The target is a DUF3297 family protein from Burkholderiales.

Target sequence: MSDTTRPPLPDHLSVDPRSPHFHREVCEHAIGIRFNGKERQDVEEYCVSEGWIKVPAGRTLDRKGRPLLIKLKGAVEAYYA

Starting antibody Fv, with each chain numbered sequentially: VH: EVHLVESGGGLVQPGRSLRLSCAASGFTFENYNMHWVRQAPGKGLEWVSDINAYNGGAGYADSVKGRFTVSRDNAKNSLYLQMNSLRGEDTAIYYCAKILNKGSGMFKNTLGVWGQGTTVTVSS VL: DIQMTQSPILLSASVGDRVTITCRASQSVYNFLNWYQQRTNGSPRLLIYAASKLQSGVPSRFSGSGSGTDFTLTINSLQPDDEADYYCQQSDPYFPITFGAGTRLEIK

Folding the sequences together gives this model.
Amino acid sequence: MSDTTRPPLPDHLSVDPRSPHFHREVCEHAIGIRFNGKERQDVEEYCVSEGWIKVPAGRTLDRKGRPLLIKLKGAVEAYYA
Amino acid sequence: EVHLVESGGGLVQPGRSLRLSCAASGFTFENYNMHWVRQAPGKGLEWVSDINAYNGGAGYADSVKGRFTVSRDNAKNSLYLQMNSLRGEDTAIYYCAKILNKGSGMFKNTLGVWGQGTTVTVSS
Amino acid sequence: DIQMTQSPILLSASVGDRVTITCRASQSVYNFLNWYQQRTNGSPRLLIYAASKLQSGVPSRFSGSGSGTDFTLTINSLQPDDEADYYCQQSDPYFPITFGAGTRLEIK
């Protein structure tokens, strides 16, 4: 598949298919996230303009077995890997 | 080149404990969630456990909850599985696996690289 | 938990054949579906992720399709090295990993 078929990365993206910020056509590609200059592999949601990421909050799960997330504020860079 | 080497398997009696190790190389270990998956003789693949790279948050299959503990040492590029109260049904080849890719969390359950496995036999 | 039902359990085919293996999820997994190959005495190897994306180093004769609950792995122009067990696996980030029971592909 040519690189011209990859849509522009959105400002706000969630990997949760139940979220209004989920974009299948984006999430099917490998996406790199750099937070405050350092790569992170556990980012489940980001917003570049507002400057935050959401990551799992340790071992705590909700009733459906999903991790509770925390928001970390900082500089966010997203790119196709 | 990404490389994962499991060790620590062996023959143990029911009720005893065993600790498995997985030595990782060829990638920045501290950036990747890791998984344990097992395969009983002649059977399919069964997920056992995972651990978050950054906060150590761990998940377990119901069949091992309360008996197994996953941990990691990022300074040693190593993943561990402490297996207590072992049962016959824990007999299997145990694989460690690295998730595919980075950043999105979308791939946290996609197992891009697997080790060669270490065999655990639980028998009287 | 999300149950994965894989068929057929056993498949026998000849070099050059086109074969398909199917996988059904007990609920929608969207495009969060992976396929793995495991040769005799070997470790599992990722073939396809996100239902249809080919992993680096995997021959282009492998392809995946489907979304939601119904998925297919296709091998075009079967080669002797393709003799293996094949597993589907749902990868929804918010559910524990589950695998199909496997399909053994034998080459005549």

Every structure and binding effect described here comes from computation, and none has been measured.

Is a heavy-chain swap of K to T at position 102, in CDR-H3, predicted to make the binder stick better?

Result: No, predicted binding stays roughly where it was. K102 only grazes target I31, G32 and Q41. The shorter T rests against target A30, while heavy-chain M106 loses touch with target E28, so the changes may offset each other. The starting sequence remains the working design.

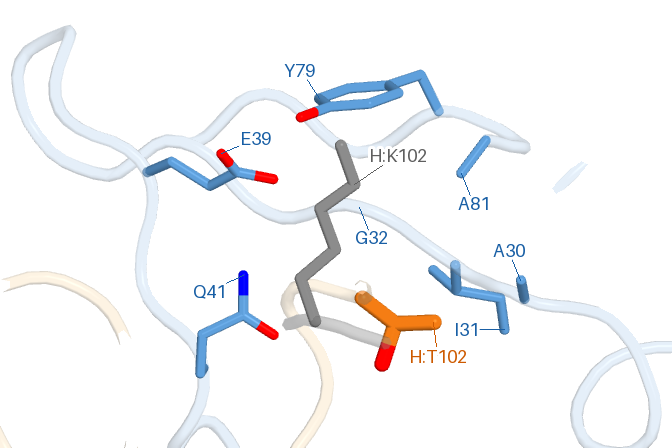
Heavy-chain K to T at position 102 near target A30, I31 and Q41, with the old side chain gray, the new one orange and target residues blue. Each close-up shows one of several predicted models, with close polar atoms joined by dashes; the text follows the consensus of the predictions, so the two can differ.

Good or bad for predicted binding: K to Y at heavy-chain position 108, in CDR-H3?

Result: Bad, by a large margin. K108 forms a salt bridge with target E44, which a neutral aromatic ring cannot reproduce. The variant has no reliable pose, so what Y would touch is unknown.

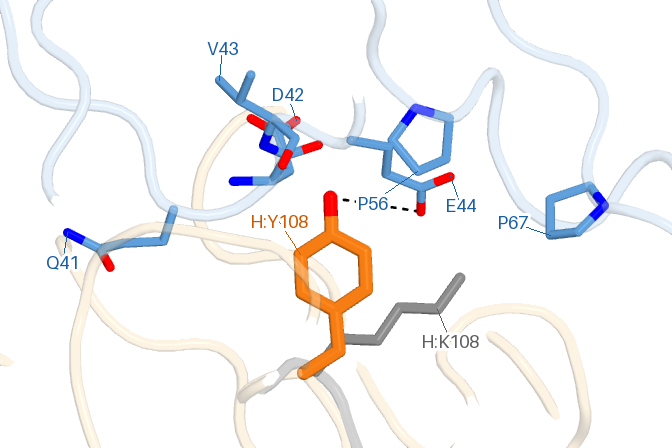
Heavy-chain K to Y at position 108, with target D42, V43 and E44.

How would Y to R at heavy-chain position 54, in CDR-H2, change the modelled interaction?

Result: It would be expected to weaken it. Y54 hydrogen-bonds to the backbone of target E39 and Q41 and lies against R40 and D42. A flexible, charged R may be a poor substitute for that flat ring, but the variant's placement is too uncertain to tell.

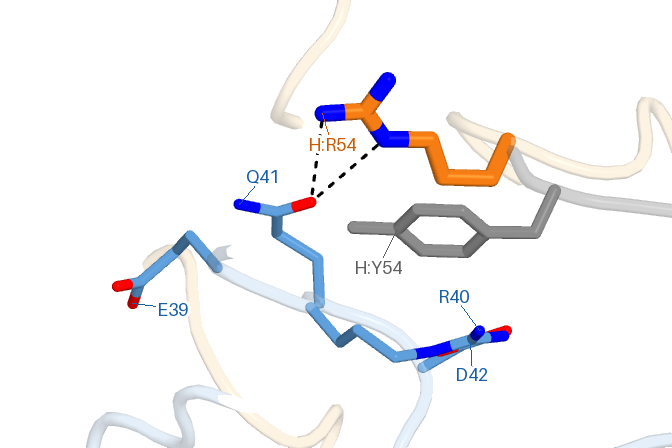
Heavy-chain Y to R at position 54, with target E39, R40, Q41 and D42.

Is N to R at heavy-chain position 52, in CDR-H2, predicted to be beneficial, detrimental or neutral?

Result: Beneficial. N52 hydrogen-bonds to target D42. The longer R gives that up to lie against target P56 and P67 and bond to the G58 backbone, so its reach probably helps. Light-chain N31 also gains a hydrogen bond to target E28. This variant becomes the working design.

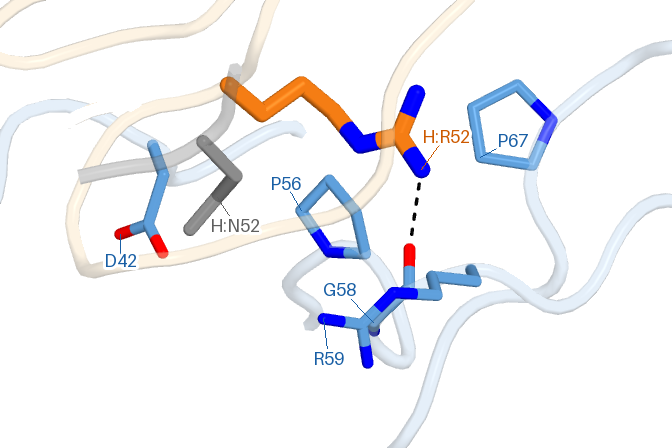
Heavy-chain N to R at position 52, with target D42, P56, G58 and P67.

Do R to E at heavy-chain position 52 and Y to G at light-chain position 94, in CDR-L3, together improve predicted binding?

Result: No, they make predicted binding far worse. The first swap reverses the charge beside target P56, G58 and P67. The second removes a ring that contacts target D16, E44 and R66 and hydrogen-bonds to E44. No dependable pose emerges, and the blame cannot be divided between them.

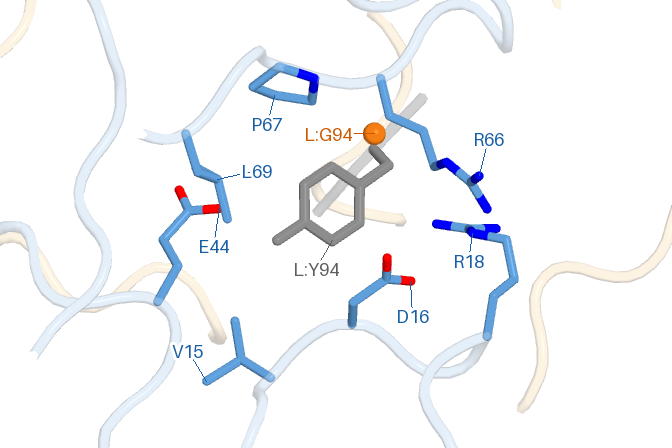
Light-chain Y to G at position 94, with target D16, E44 and R66.

Is Y to H at light-chain position 94 good or bad for predicted binding?

Result: Very bad. H retains the contacts with target D16 and R66, still hydrogen-bonds to E44 and adds a bond to R18. However, it no longer packs against E44, and light-chain F32 loses target F22. The larger ring may fill the site better, though these changes hardly explain so steep a drop.

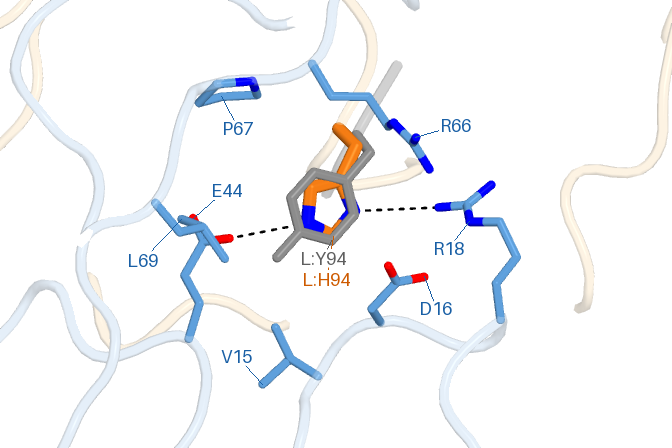
Light-chain Y to H at position 94, with target D16, R18, E44 and R66.

What would P to L at light-chain position 93, in CDR-L3, do to the modelled interaction?

Result: It would be expected to weaken it. P93 sits at the edge of target V15 and P17. L makes fuller contact with V15, but light-chain F32 comes away from target F22. The rigidity of proline may help hold the neighboring aromatic residues in place.

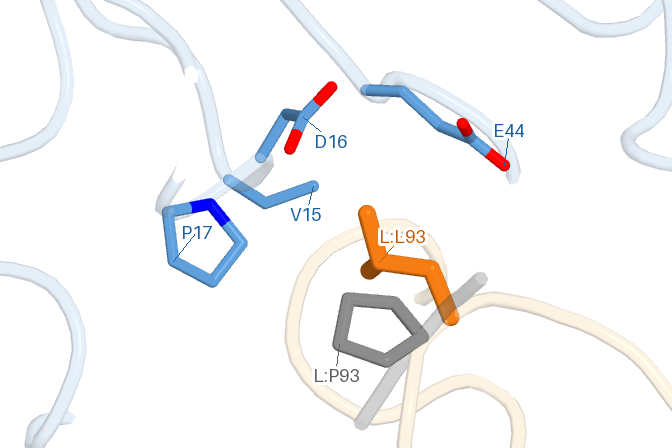
Light-chain P to L at position 93, with target V15 and P17.

Choose one label for the predicted effect of G to D at heavy-chain position 105, in CDR-H3: beneficial, detrimental or neutral.

Result: Detrimental. G105 makes a backbone-to-backbone hydrogen bond with target V43. D loses it and presses a negative charge against target E44. The likely repulsion seems to outweigh a new hydrogen bond from heavy-chain Y54 to target R40.

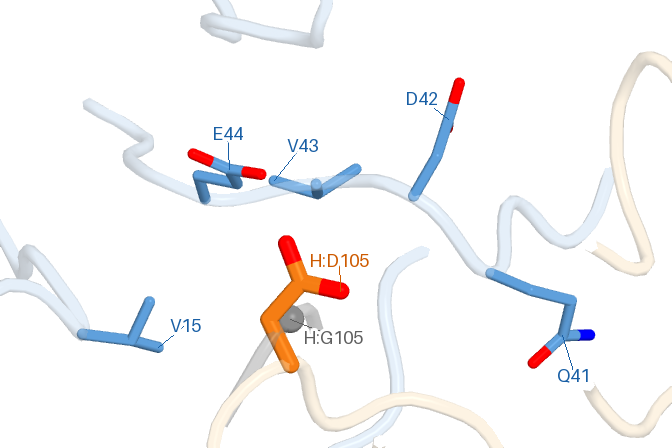
Heavy-chain G to D at position 105, with target V43 and E44.

Does Y to I at light-chain position 30, in CDR-L1, give a tighter predicted complex?

Result: No, predicted binding is much worse. Y30 rests on target P17, while I touches both P17 and F22, and CDR-H3 gains contacts too. The contacts do not account for the loss, although aromatic rings often stack well on proline and I cannot do so.

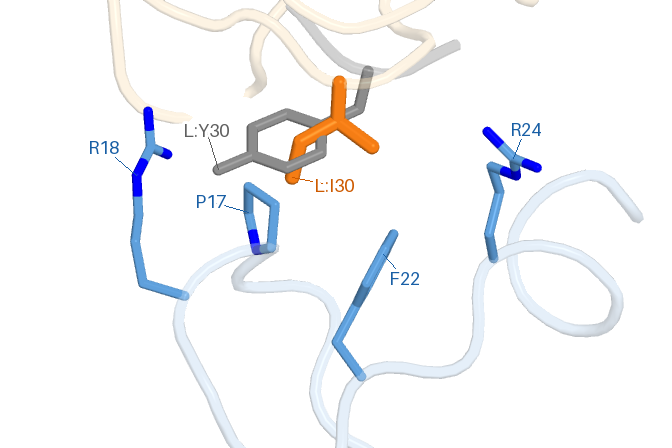
Light-chain Y to I at position 30, with target P17 and F22.

Good or bad for modelled binding: K to H at heavy-chain position 108?

Result: Bad. The salt bridge to target E44 dwindles to a glancing contact, probably because H is shorter and mostly uncharged. Heavy-chain R52 also loses its bond to target G58, and heavy-chain M106 leaves target V15.

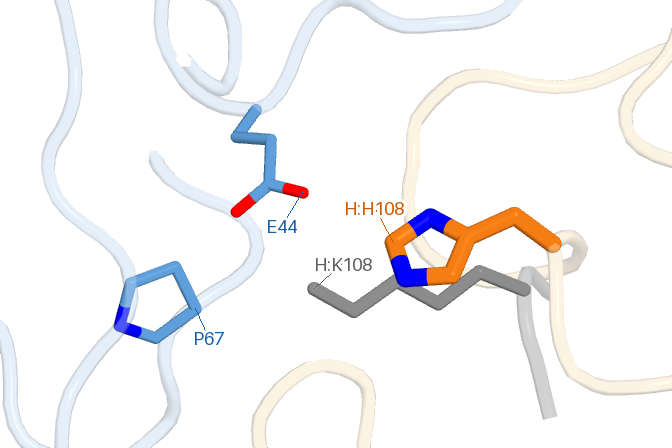
Heavy-chain K to H at position 108, with target E44 and P67.

How would two heavy-chain swaps, Y to I at position 54 and F to L at position 107 in CDR-H3, change the modelled interaction?

Result: They would be expected to weaken it. I54 touches target Q41 and D42 but lacks the tyrosine's bond to the Q41 backbone. L107 keeps target A30 and gives up H29. The salt bridge from heavy-chain K108 to target E44 also disappears. Both swaps remove a ring, and their effects cannot be separated.

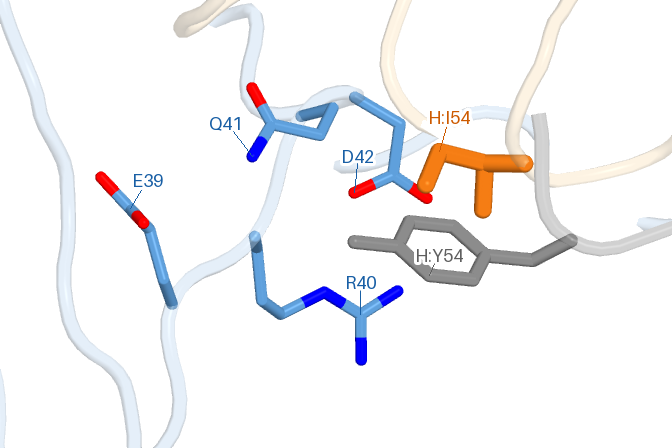
Heavy-chain Y to I at position 54, with target R40, Q41 and D42.

Which label fits the prediction for S to L at heavy-chain position 104, in CDR-H3: beneficial, detrimental or neutral?

Result: Beneficial. The small, polar S only skims the target. L settles among target L13, V15, I31, V43, E44 and Y46, and its backbone hydrogen-bonds to that of I31. Filling this largely hydrophobic pocket probably drives the gain. Nearby, heavy-chain G105 loses its backbone bond to target V43, while heavy-chain M106 gains one to target C27. The working design now carries heavy-chain R52 and L104.

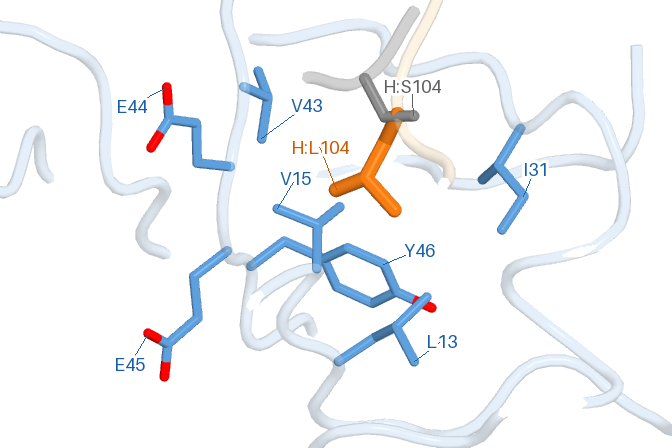
Heavy-chain S to L at position 104, with target L13, V15, I31, V43 and Y46.

Is K to L at heavy-chain position 108 predicted to make the binder hold on better?

Result: No, predicted binding falls sharply. In the current working design, K108 hydrogen-bonds to the backbone of target V43. L cannot do this and finds no lasting contact. Taken with Y and H, this suggests the site favors a long side chain with a positively charged, hydrogen-bonding tip.

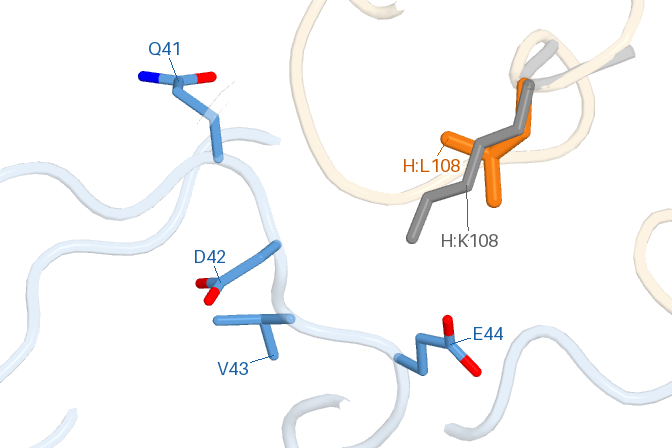
Heavy-chain K to L at position 108, with target V43 and E44.

Good or bad for predicted binding: G to N at heavy-chain position 105 together with M to S at heavy-chain position 106?

Result: Good. N105, like the G before it, only brushes the target around V15, C27 and H29. S106 gives up contact with target E28 but keeps the backbone bond to C27 and adds a side-chain bond to that same backbone. Heavy-chain L104 now also reaches target I33. The loop may be better seated, though neither swap can be credited alone. Both join the working design.

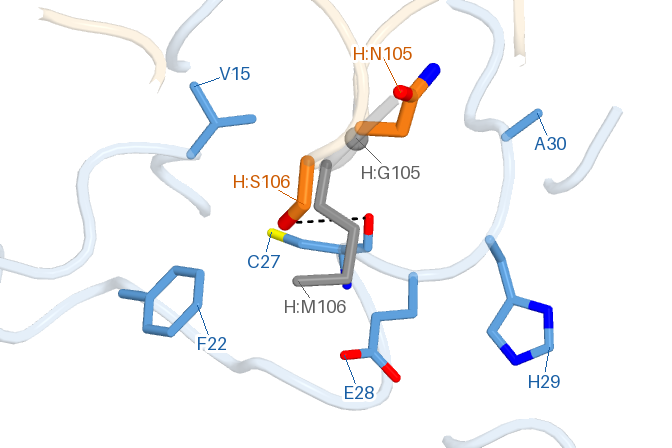
Heavy-chain G to N at position 105 and M to S at position 106, with target V15, C27, E28 and H29.

How would G to A at heavy-chain position 57, in CDR-H2, plus N to K at light-chain position 31, in CDR-L1, alter the modelled interaction?

Result: They would be expected to weaken it. A57 makes firmer contact with target G58, and heavy-chain R52 gains a salt bridge to target E44. K31, however, forfeits the hydrogen bond to target E28 and lies against the positively charged target R24. That exchange looks unfavorable, but either swap could be responsible.

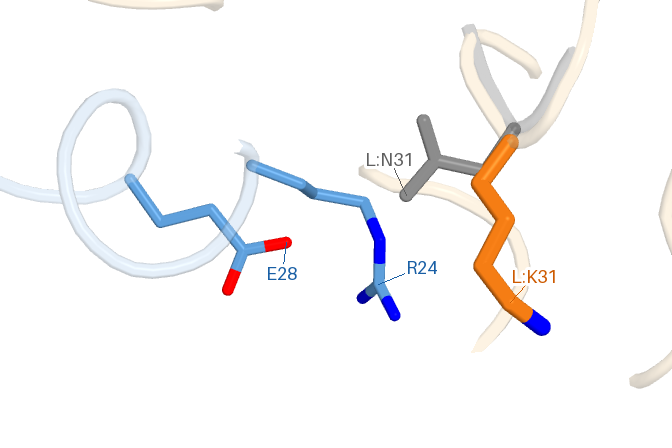
Light-chain N to K at position 31, with target R24 and E28.

Beneficial, detrimental or neutral: what is predicted for Y to D at heavy-chain position 54?

Result: Strongly detrimental. The ring that lies against target R40 and D42 gives way to a negative charge close to D42, which probably repels it. The losses with R and in the variant containing I also fit a preference for the ring here.

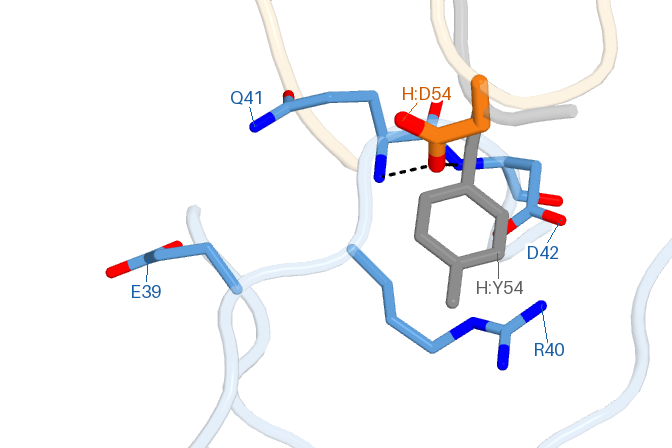
Heavy-chain Y to D at position 54, with target R40 and D42.

Does N to M at heavy-chain position 105 improve predicted binding?

Result: No, it makes predicted binding worse. Where N makes only light contact, M lies against target D42 and E44 and bonds backbone to backbone with V43. The pose shifts, with heavy-chain L104 losing target I33 and Y46 and heavy-chain S106 losing its backbone-to-backbone bond with target C27. The new contacts seem to come at the expense of more valuable ones.

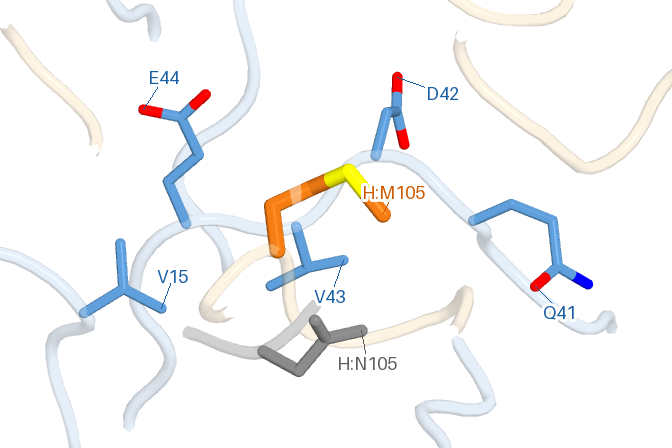
Heavy-chain N to M at position 105, with the old binder laid onto the new pose, near target D42, V43 and E44.

Is Y to W at light-chain position 30 good or bad for predicted binding?

Result: Neither good nor bad. W keeps the contact with target P17 and extends to R18 without a clear gain. Set beside the result for I, this suggests that an aromatic face matters more than extra size. The working design keeps Y.

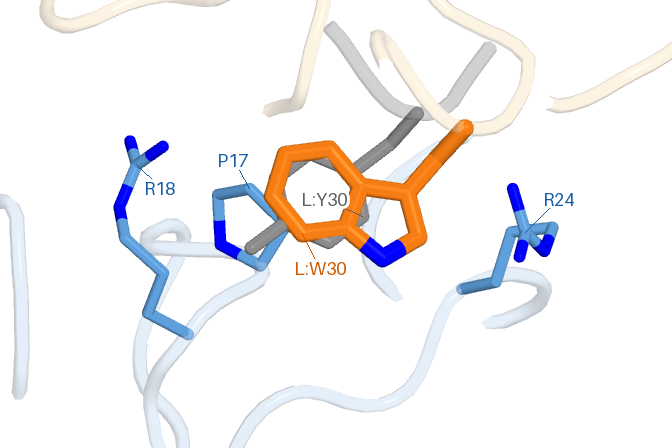
Light-chain Y to W at position 30, with target P17 and R18.

The best design overall carries heavy-chain R52, L104, N105 and S106, with the light chain unchanged. It has a confidently modelled interface and is predicted to bind far better than the starting antibody.

Final sequence: VH: EVHLVESGGGLVQPGRSLRLSCAASGFTFENYNMHWVRQAPGKGLEWVSDIRAYNGGAGYADSVKGRFTVSRDNAKNSLYLQMNSLRGEDTAIYYCAKILNKGLNSFKNTLGVWGQGTTVTVSS VL: DIQMTQSPILLSASVGDRVTITCRASQSVYNFLNWYQQRTNGSPRLLIYAASKLQSGVPSRFSGSGSGTDFTLTINSLQPDDEADYYCQQSDPYFPITFGAGTRLEIK

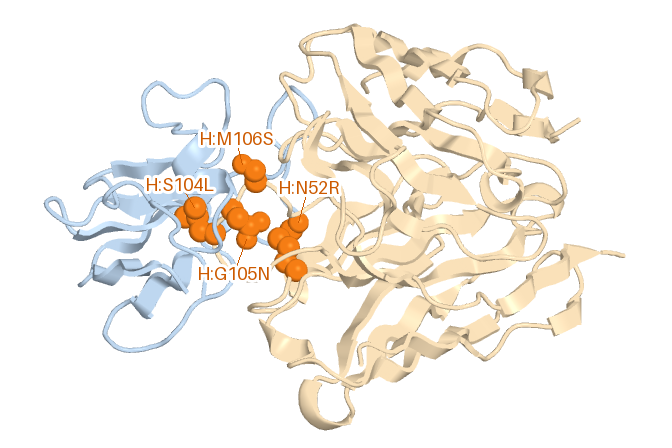
The final complex, with the target pale blue, the binder pale orange and side chains that differ from the start as orange spheres.

The predictions favor a hydrophobic anchor, L at heavy-chain position 104, in the pocket lined by target L13, V15, I31, I33, V43 and Y46. Beside it they favor the small polar pair N105 and S106, with S106 bonding to the target C27 backbone. Elsewhere on the heavy chain, they prefer a long R52 reaching target P56 and G58, and aromatic Y54 against target R40 and D42. K108 is worth keeping because every replacement fares worse, even though it is not among the final model's main contacts.

On the light chain, the predictions favor Y or W at position 30 against target P17, along with P93 and a Y94 that hydrogen-bonds to target E44. Light-chain F32 covers target P17 and F22, and light-chain N31 hydrogen-bonds to target E28. Salt bridges from light-chain K53 to target E28 and light-chain D92 to target R18 are also modelled, though neither is probed by a swap.

The predictions disfavor acidic side chains near target D42 and E44, smaller replacements for the interface tyrosines, and a long side chain at heavy-chain position 105 that unsettles the anchor.